How does an antibody grip a mostly helical surface where acidic side chains lie among greasy ones? It has to cover the hydrophobic groups without burying a charge that has no partner. That is the problem posed by our target, a DUF3791 domain-containing protein.

Here is the target: MSERQISIADMQCWIFRMAQTKWKMSPKECAELFKKYDILGFIDECYELLHVSSYACALEDVEEILKANGVNVCKS

And here is the starting antibody Fv: VH: QVQLQQSGPELVKPGASVKISCKASGYEFTSDPINWVKQRPGQGLEWIGRIYPKYGYINYSEKFKGKATLTADKSSSTAYMHLSSLTSVDSAVYFCARNGPEPSFRQTMAYWGQGTSVTVSS VL: DILLTQSPAILSVSPGERVSLSCRASQSISNRLHWYQQRTNGSPRPLIKYATQSVSGIPSRFSGSGSGTDFTLNINSVESEDIADYFCQQTFNLYATFGAGTKLELK

In silico complex, binder last:
């Protein structure tokens, strides 16, 4: 794997774990949500934009994608 | 052959709205974001925003929040920009531009539409 | 807020001259600077990506240099077809900010 591919995989793993914690979701629920909206693919495609800011900011972008698709994980 | 074909010129009155289309062909429409850029006569380029059609993810310049609304229709491979409450400062040529598909083009606008002239006349 | 300052605003040159166009960023943007050409009545096209990388199909007389805050587009022997506006663009943040441009004229 290239160095870029390794860095993307690392970010995907961190964002997934951060999402489970923030949204209080089981790993299974979170994985199904990430698969349905291709969130891992989003992180891959936009890696160059996302990784120059905090991973918390990247998770907020994920939340906006889900919101645009009618999914509110932030329970406000 | 990647092509971005924009809708034709618009002549409108102050306070009106317009919707500019950008029809993509020659590539998978959802594979890359579409940017929108404003250019007033004799002026430079202003980035308006970008839409990722696959995700519905949109980024706007702060200057154009409330002025521009970006949408995309995957079934017709067409991106749209709606401009509201037009005034004379909105008279410009508006371009759509796609980032490149190659990793080395992911941050550059590799392909541009022909531009759409919007003229707001009193 | 990242500002790009291009200089000079207008540059008049004779065919065959070597020219350098400047773009300065208000903060370090690493190599996230790109150069575009726009001929009269045309759409912009990319010339140089990531400060120094060639774009396929662009004549070899175009080259880019710099990193951080100071960037240069070089044309080592200007031809009449190079009459155009030249813009730098940064992509260091979410906003794809453009410079105001340099107009290249032949004398």
């Amino acid at each position: 794997m290239s160095e870029r591919q390794i860095s993307i995989a690392d970010m995907q793993c961190w964002i997934f774990r951060m999402a489970q914690t923030k949204w209080k979701m089981s790993p299974k629920e979170c994985a199904e949500l990430f698969k349905k909206y291709d969130i891992l693919g989003f992180i891959d495609e936009c890696y160059e934009l996302l990784h120059v800011s905090s991973y918390a900011c990247a998770l907020e972008d994920v939340e906006e994608i889900l919101k645009a698709n009618g999914v509110n994980v932030c329970k406000s | 052959q990647v092509q971005l074909q924009q809708s034709g010129p618009e002549l409108v009155k102050p306070g009106a709205s317009v919707k500019i289309s950008c029809k993509a062909s020659g590539y998978e429409f959802t594979s890359d974001p579409i940017n929108w850029v404003k250019q007033r006569p004799g002026q430079g380029l202003e980035w308006i925003g970008r839409i990722y059609p696959k995700y519905g993810y949109i980024n706007y310049s702060e200057k154009f929040k409330g002025k521009a609304t970006l949408t995309a229709d995957k079934s017709s491979s067409t991106a749209y920009m709606h401009l509201s409450s037009l005034t004379s400062v909105d008279s410009a040529v508006y371009f759509c531009a796609r980032n490149g598909p190659e990793p080395s083009f992911r941050q550059t606008m590799a392909y541009w539409g022909q531009g759409t002239s919007v003229t707001v006349s009193s | 807020d990242i500002l790009l300052t291009q200089s000079p605003a207008i540059l008049s040159v004779s065919p065959g001259e070597r020219v350098s166009l400047s773009c300065r960023a208000s903060q370090s943007i690493s190599n996230r600077l790109h150069w575009y050409q726009q001929r009269t009545n045309g759409s912009p096209r990319p010339l140089i990506k990531y400060a120094t990388q060639s774009v396929s199909g662009i004549p070899s007389r175009f080259s880019g240099s710099g990193s951080g805050t100071d960037f240069t587009l070089n044309i080592n022997s200007v031809e009449s077809e190079d009459i155009a506006d030249y813009f730098c663009q940064q992509t260091f943040n979410l906003y794809a900010t453009f410079g105001a441009g340099t107009k290249l004229e032949l004398k």

Every structure and binding outcome you will meet is computed, not measured. Residues are numbered sequentially along each chain.

At the start, the heavy chain's second binding loop, CDR-H2, makes the main contacts. Heavy-chain Tyr52, Tyr55 and Tyr57 lie against the target, and heavy-chain Lys54 forms a salt bridge with target Asp38. Each trial builds on the best design so far, which we call the reference.

## Trial 1

With heavy-chain tyrosine 52 changed to phenylalanine, predicted affinity stays about where it was. The ring still rests on target Cys46 and now also meets target Leu49, so the hydroxyl seems dispensable. We keep the starting design.

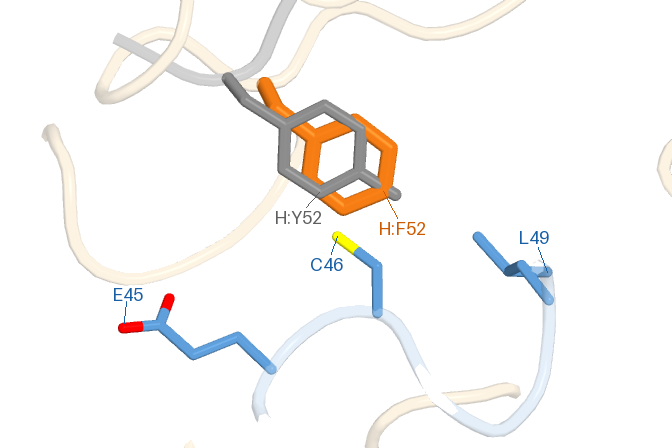
Heavy-chain tyrosine 52 to phenylalanine, with the old side chain gray, the new one orange, and target Glu45, Cys46 and Leu49 blue. Throughout, dashed lines are the polar contacts of just the one model drawn; the discussion ignores those that don't recur across predictions.

## Trial 2

The variant with heavy-chain tyrosine 52 to aspartate and light-chain threonine 91 to serine is predicted to bind far less tightly than the reference. No reliable bound structure emerges. Trading the ring on target Cys46 for a negative charge near an acidic surface is a plausible cause, though the light-chain change may contribute.

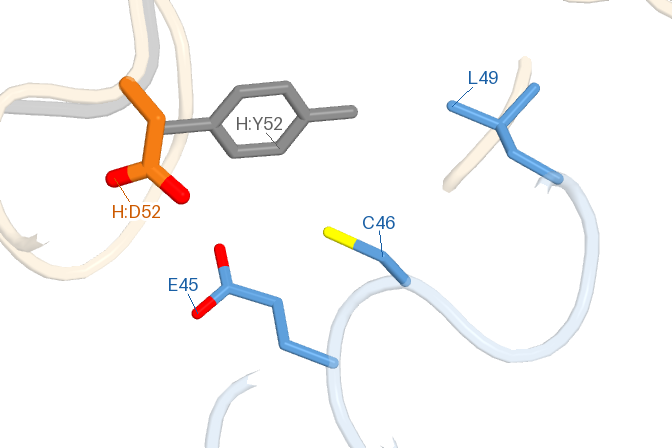
Heavy-chain tyrosine 52 to aspartate, overlaid on the earlier pose, with target Glu45, Cys46 and Leu49.

## Trial 3

Change heavy-chain tyrosine 52 to histidine and tyrosine 57 to tryptophan, and modelled binding is greatly diminished. Again the complex cannot be placed with confidence. Histidine is more polar than the ring it replaces, and tryptophan lacks the hydroxyl that bonds to target Asp61; either could be responsible.

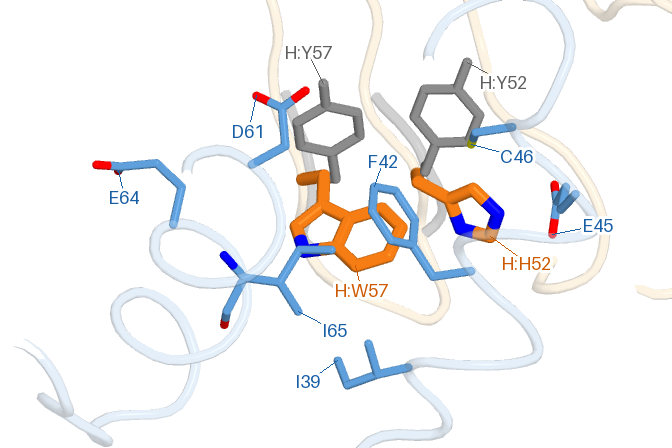
Heavy-chain tyrosine 52 to histidine and tyrosine 57 to tryptophan, overlaid on the earlier pose, near target Phe42, Cys46, Asp61 and Ile65.

## Trial 4

In the variant with heavy-chain tyrosine 52 to phenylalanine and light-chain leucine 94 to arginine, the predicted interaction is greatly strengthened. The leucine has no lasting contact, whereas the arginine hydrogen-bonds to target Ser53 and forms a salt bridge with target Asp61. Light-chain Phe92 also settles against target Val52.

Since the heavy-chain change alone makes little difference, we can infer that the gain comes from arginine, whose long side chain brings both positive charge and hydrogen-bond donors to this patch. Both changes enter the new reference.

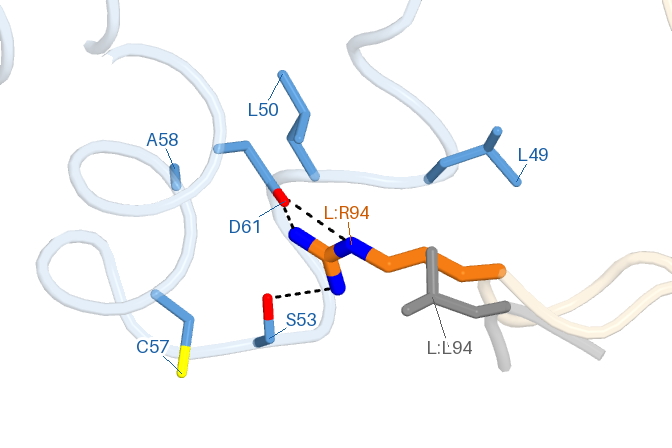
Light-chain leucine 94 to arginine, near target Leu49, Ser53 and Asp61.

## Trial 5

With heavy-chain serine 31 to glycine and light-chain asparagine 93 to leucine, predicted affinity falls. Before and after, these positions only graze target Glu45 and Leu49, respectively. Heavy-chain Arg50 and Gln107 even gain packing, so the contacts do not explain the loss.

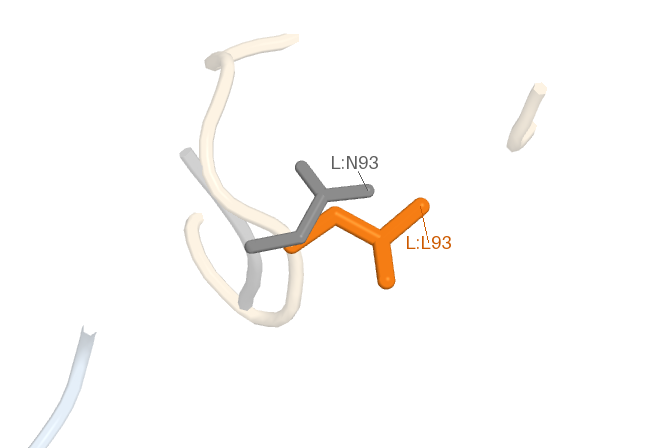
Light-chain asparagine 93 to leucine, with no target residue close enough to draw.

## Trial 6

The light-chain arginine 94 to tyrosine variant is expected to bind far less tightly than the reference. Tyrosine leans on target Leu49 but gives up the bonds to target Ser53 and Asp61, and light-chain Phe92 leaves target Val52. Added packing apparently cannot replace the arginine's polar interactions.

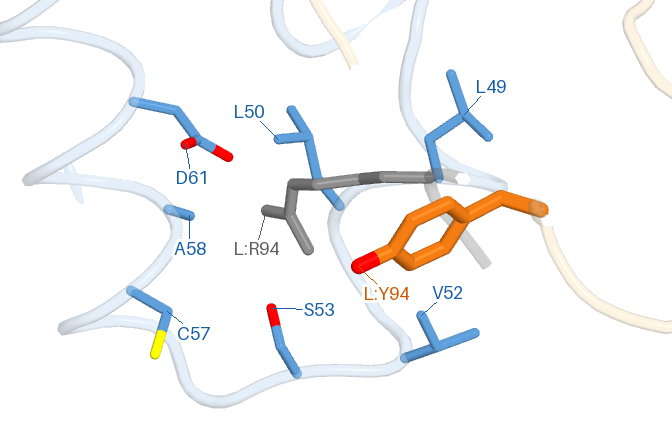
Light-chain arginine 94 to tyrosine, near target Leu49, Val52, Ser53 and Asp61.

## Trial 7

Change heavy-chain glycine 56 to serine and tyrosine 57 to lysine, and computed binding is sharply diminished. Yet the lysine keeps contact with target Phe42 and Ile65 and forms salt bridges with target Asp61 and Glu64. A flexible chain may substitute poorly for a flat ring. Alternatively the serine, which like the glycine only brushes target Ala68, may strain the loop.

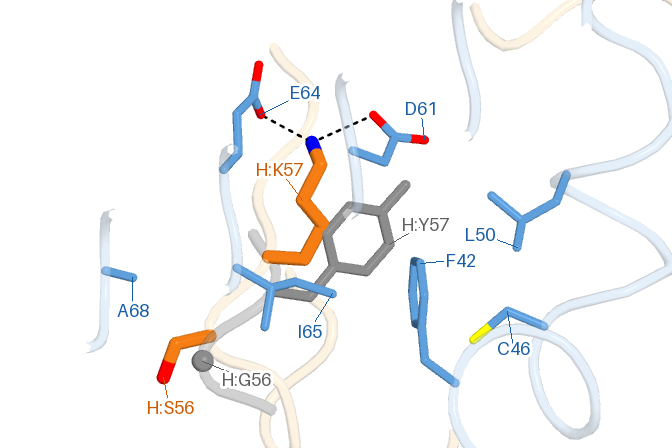
Heavy-chain glycine 56 to serine and tyrosine 57 to lysine, near target Phe42, Asp61, Glu64, Ile65 and Ala68.

## Trial 8

In the variant with heavy-chain serine 31 to proline and tyrosine 55 to serine, the predicted interaction is much weakened. The tyrosine lies across target Asp38, Phe42 and Ile65 and hydrogen-bonds to target Glu45 and the backbone of Gly41 and Phe42. Its small replacement keeps only the Glu45 bond. That loss probably matters, though the proline could also disturb its own loop.

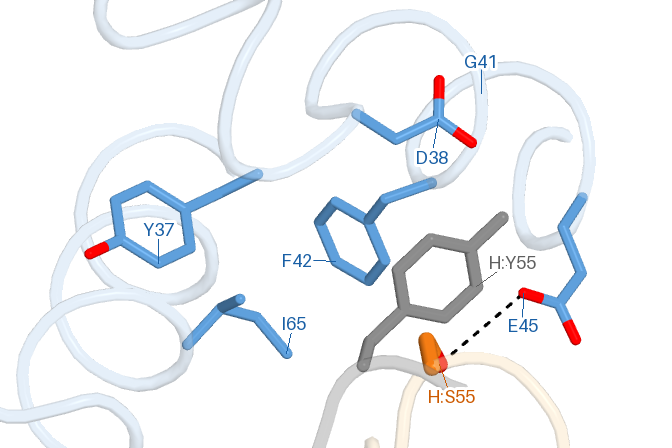
Heavy-chain tyrosine 55 to serine, near target Asp38, Gly41, Phe42, Glu45 and Ile65.

## Trial 9

With heavy-chain threonine 108 to valine, predicted affinity hardly moves. The two side chains are similar in shape, and neither steadily engages the target. The reference stands.

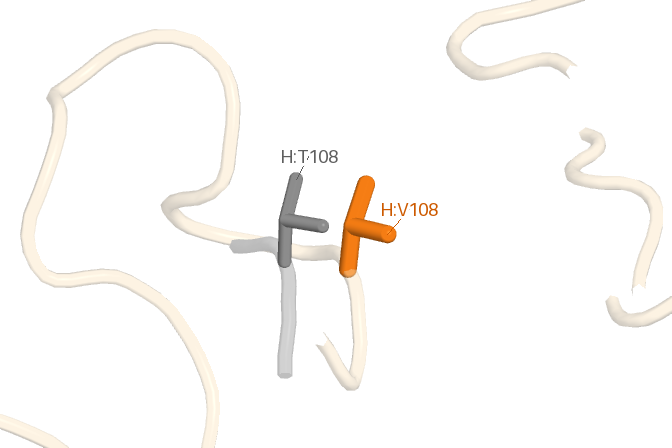
Heavy-chain threonine 108 to valine, with no target residue in drawing range.

## Trial 10

The variant with heavy-chain arginine 106 to tyrosine and light-chain arginine 32 to glutamate is modelled as binding less tightly than the reference. The first change removes a positive charge near target Arg4, but the second puts an acid where arginine skims target Glu48, perhaps exchanging one repulsion for another. Heavy-chain Tyr55 also loses target Ile65, and light-chain Phe92 loses target Val52.

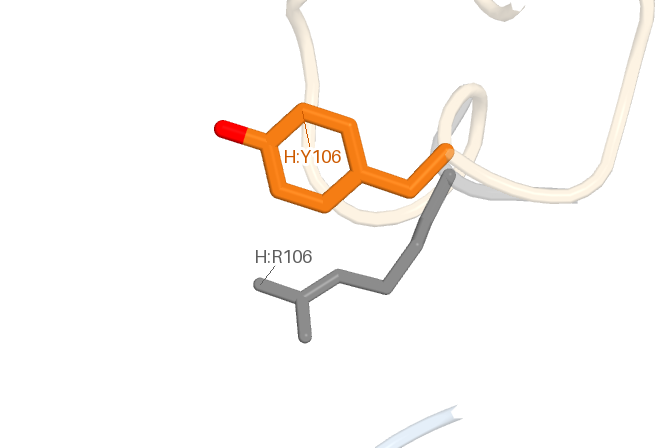
Heavy-chain arginine 106 to tyrosine, with the old binder overlaid on the new pose and no target residue near enough to draw.

## Trial 11

Change light-chain alanine 96 to serine, and predicted binding is enhanced. Neither residue holds a contact with the target, so the interface offers no direct explanation. The hydroxyl might steady CDR-L3, the loop carrying light-chain Arg94, but that is conjecture. This variant becomes the reference.

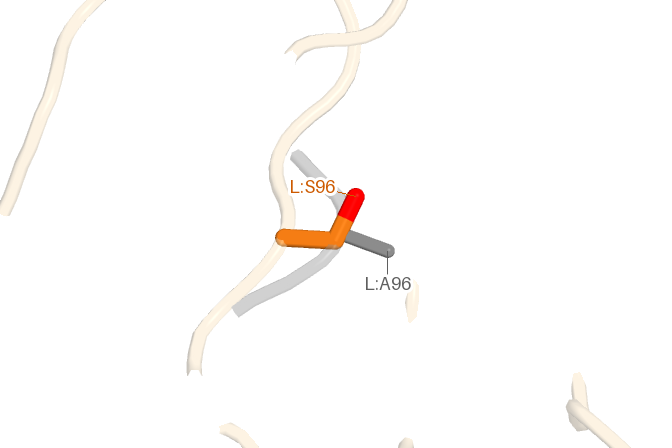
Light-chain alanine 96 to serine, with no target residue close enough to show.

## Trial 12

In the light-chain arginine 32 to lysine variant, the computed interaction is preserved. Arginine now rests against target Glu48, which the shorter lysine scarcely reaches. Close packing here seems unnecessary, at least while the charge is retained. We keep arginine.

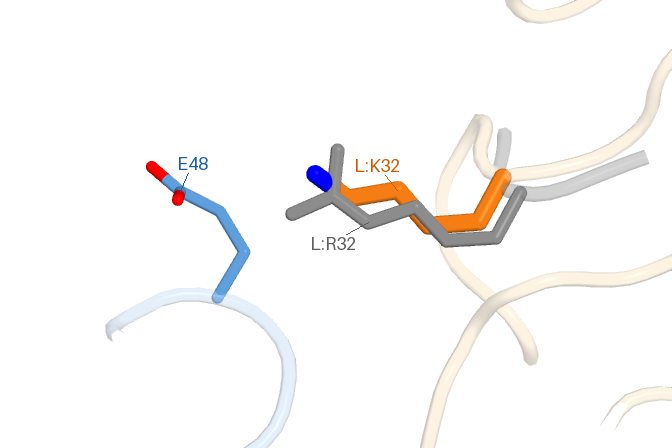
Light-chain arginine 32 to lysine, beside target Glu48.

## Trial 13

With heavy-chain proline 33 to alanine and light-chain valine 55 to isoleucine, expected affinity stays roughly level. The proline's faint contact with target Glu45 disappears, and the light-chain position has no stable contact either way. Both look peripheral, and neither change is kept.

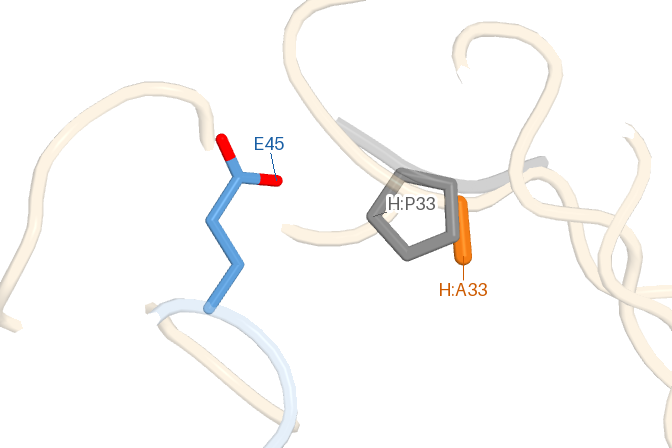
Heavy-chain proline 33 to alanine, beside target Glu45.

## Trial 14

The variant with heavy-chain serine 31 to valine and tyrosine 55 to glycine is predicted to bind far less tightly than the reference. It finds no dependable binding arrangement. Glycine removes the ring that covers target Phe42 and Ile65, a likely cause, although heavy-chain position 31 again changes alongside it.

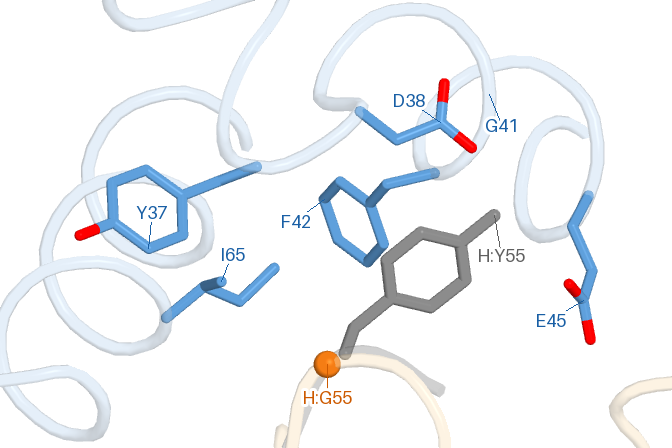
Heavy-chain tyrosine 55 to glycine, overlaid on the earlier pose, near target Asp38, Gly41, Phe42 and Ile65.

## Trial 15

Change heavy-chain glutamine 107 to asparagine and light-chain arginine 32 to lysine, and modelled binding is preserved. Asparagine sits against target Leu49, which glutamine only brushes, while lysine again eases away from target Glu48. These shifts appear minor, and the reference stays.

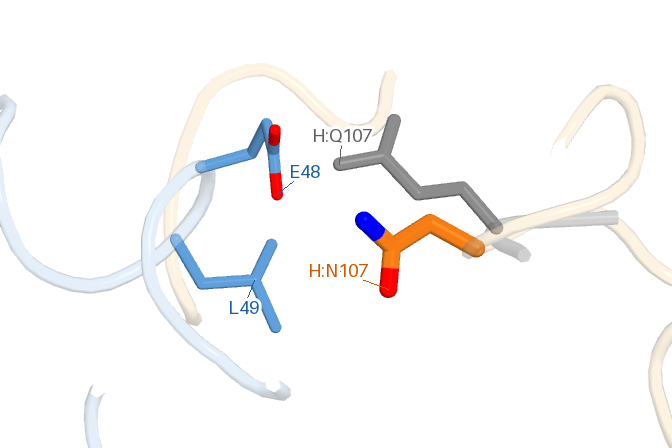
Heavy-chain glutamine 107 to asparagine, beside target Glu48 and Leu49.

## Trial 16

In the variant with heavy-chain glutamine 107 to asparagine and light-chain glutamine 53 to glutamate, the predicted interaction is about the same. Here the asparagine merely grazes target Leu49, and heavy-chain Tyr57 loses contact with target Cys46. The new acid does not engage the target, which may be why it is tolerated. Neither change carries forward.

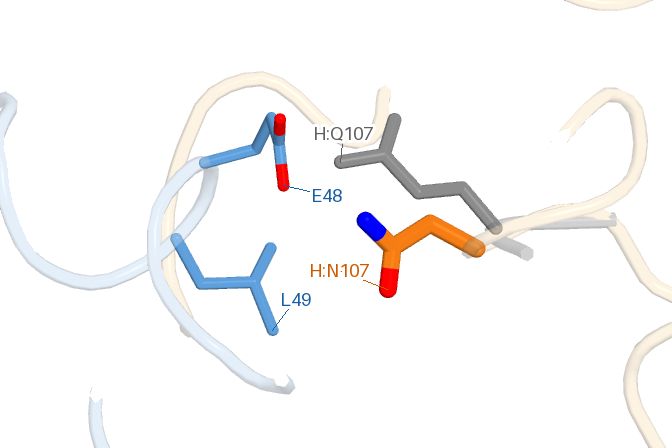
Heavy-chain glutamine 107 to asparagine, with target Glu48 and Leu49.

## Trial 17

With heavy-chain threonine 108 to valine, now in the presence of light-chain Ser96, computed affinity again holds steady. The valine still finds no lasting partner, and although light-chain Arg94 gains packing on target Leu50, the reference is unchanged.

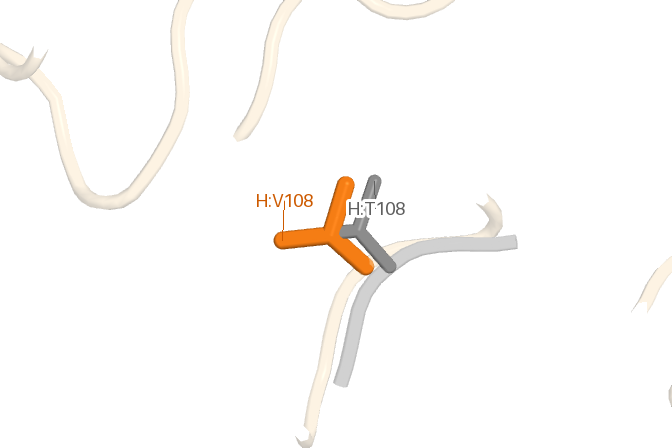
Heavy-chain threonine 108 to valine, with no target residue near enough to show.

## Trial 18

The light-chain valine 55 to isoleucine variant is predicted to bind about as tightly as the reference. Neither side chain makes sustained contact, so the extra carbon presumably has little to act on. We keep valine.

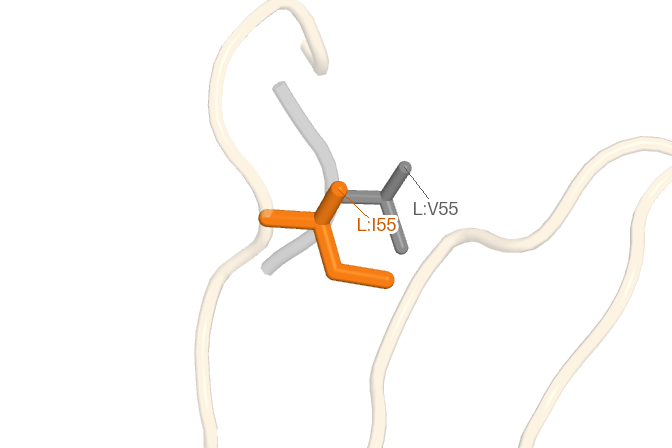
Light-chain valine 55 to isoleucine, with no target residue in drawing range.

## What this target wants

The best design comes from trial 11 and is predicted to bind far better than the start, with a confidently modelled interface. It carries heavy-chain tyrosine 52 to phenylalanine, light-chain leucine 94 to arginine and light-chain alanine 96 to serine.

Here is its sequence: VH: QVQLQQSGPELVKPGASVKISCKASGYEFTSDPINWVKQRPGQGLEWIGRIFPKYGYINYSEKFKGKATLTADKSSSTAYMHLSSLTSVDSAVYFCARNGPEPSFRQTMAYWGQGTSVTVSS VL: DILLTQSPAILSVSPGERVSLSCRASQSISNRLHWYQQRTNGSPRPLIKYATQSVSGIPSRFSGSGSGTDFTLNINSVESEDIADYFCQQTFNRYSTFGAGTKLELK

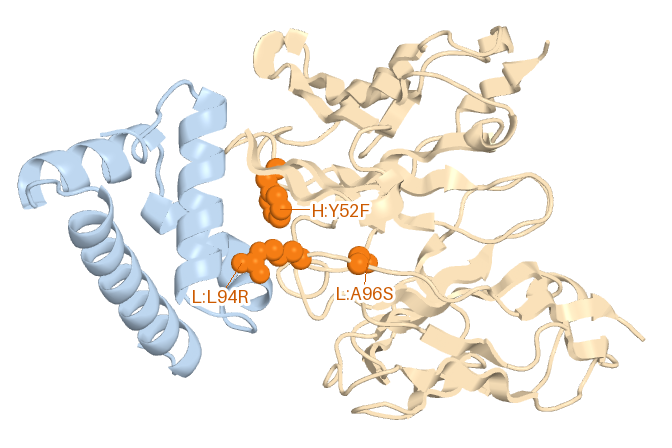
The final complex, with the target pale blue, the binder pale orange and the changed side chains as orange spheres.

The predictions most clearly favor arginine at light-chain 94, reaching target Ser53 and Asp61. In the same loop, light-chain Phe92 covers target Val52, and serine is preferred to alanine at light-chain 96 for reasons the contacts do not reveal.

On the heavy chain they favor aromatic rings: phenylalanine or tyrosine at 52 against target Cys46, and tyrosines at 55 and 57, which combine packing on target Phe42 and Ile65 with hydrogen bonds. The case for needing these rings rests on paired changes, so it is less certain. The best design also keeps positive charges at heavy-chain 54 and light-chain 32, facing target Asp38 and Glu48, although the former is never varied.

The predictions argue against replacing those rings with small or charged side chains, and against trading the salt bridge of light-chain Arg94 for packing alone. Conservative changes at the edges are mostly tolerated, but seldom help.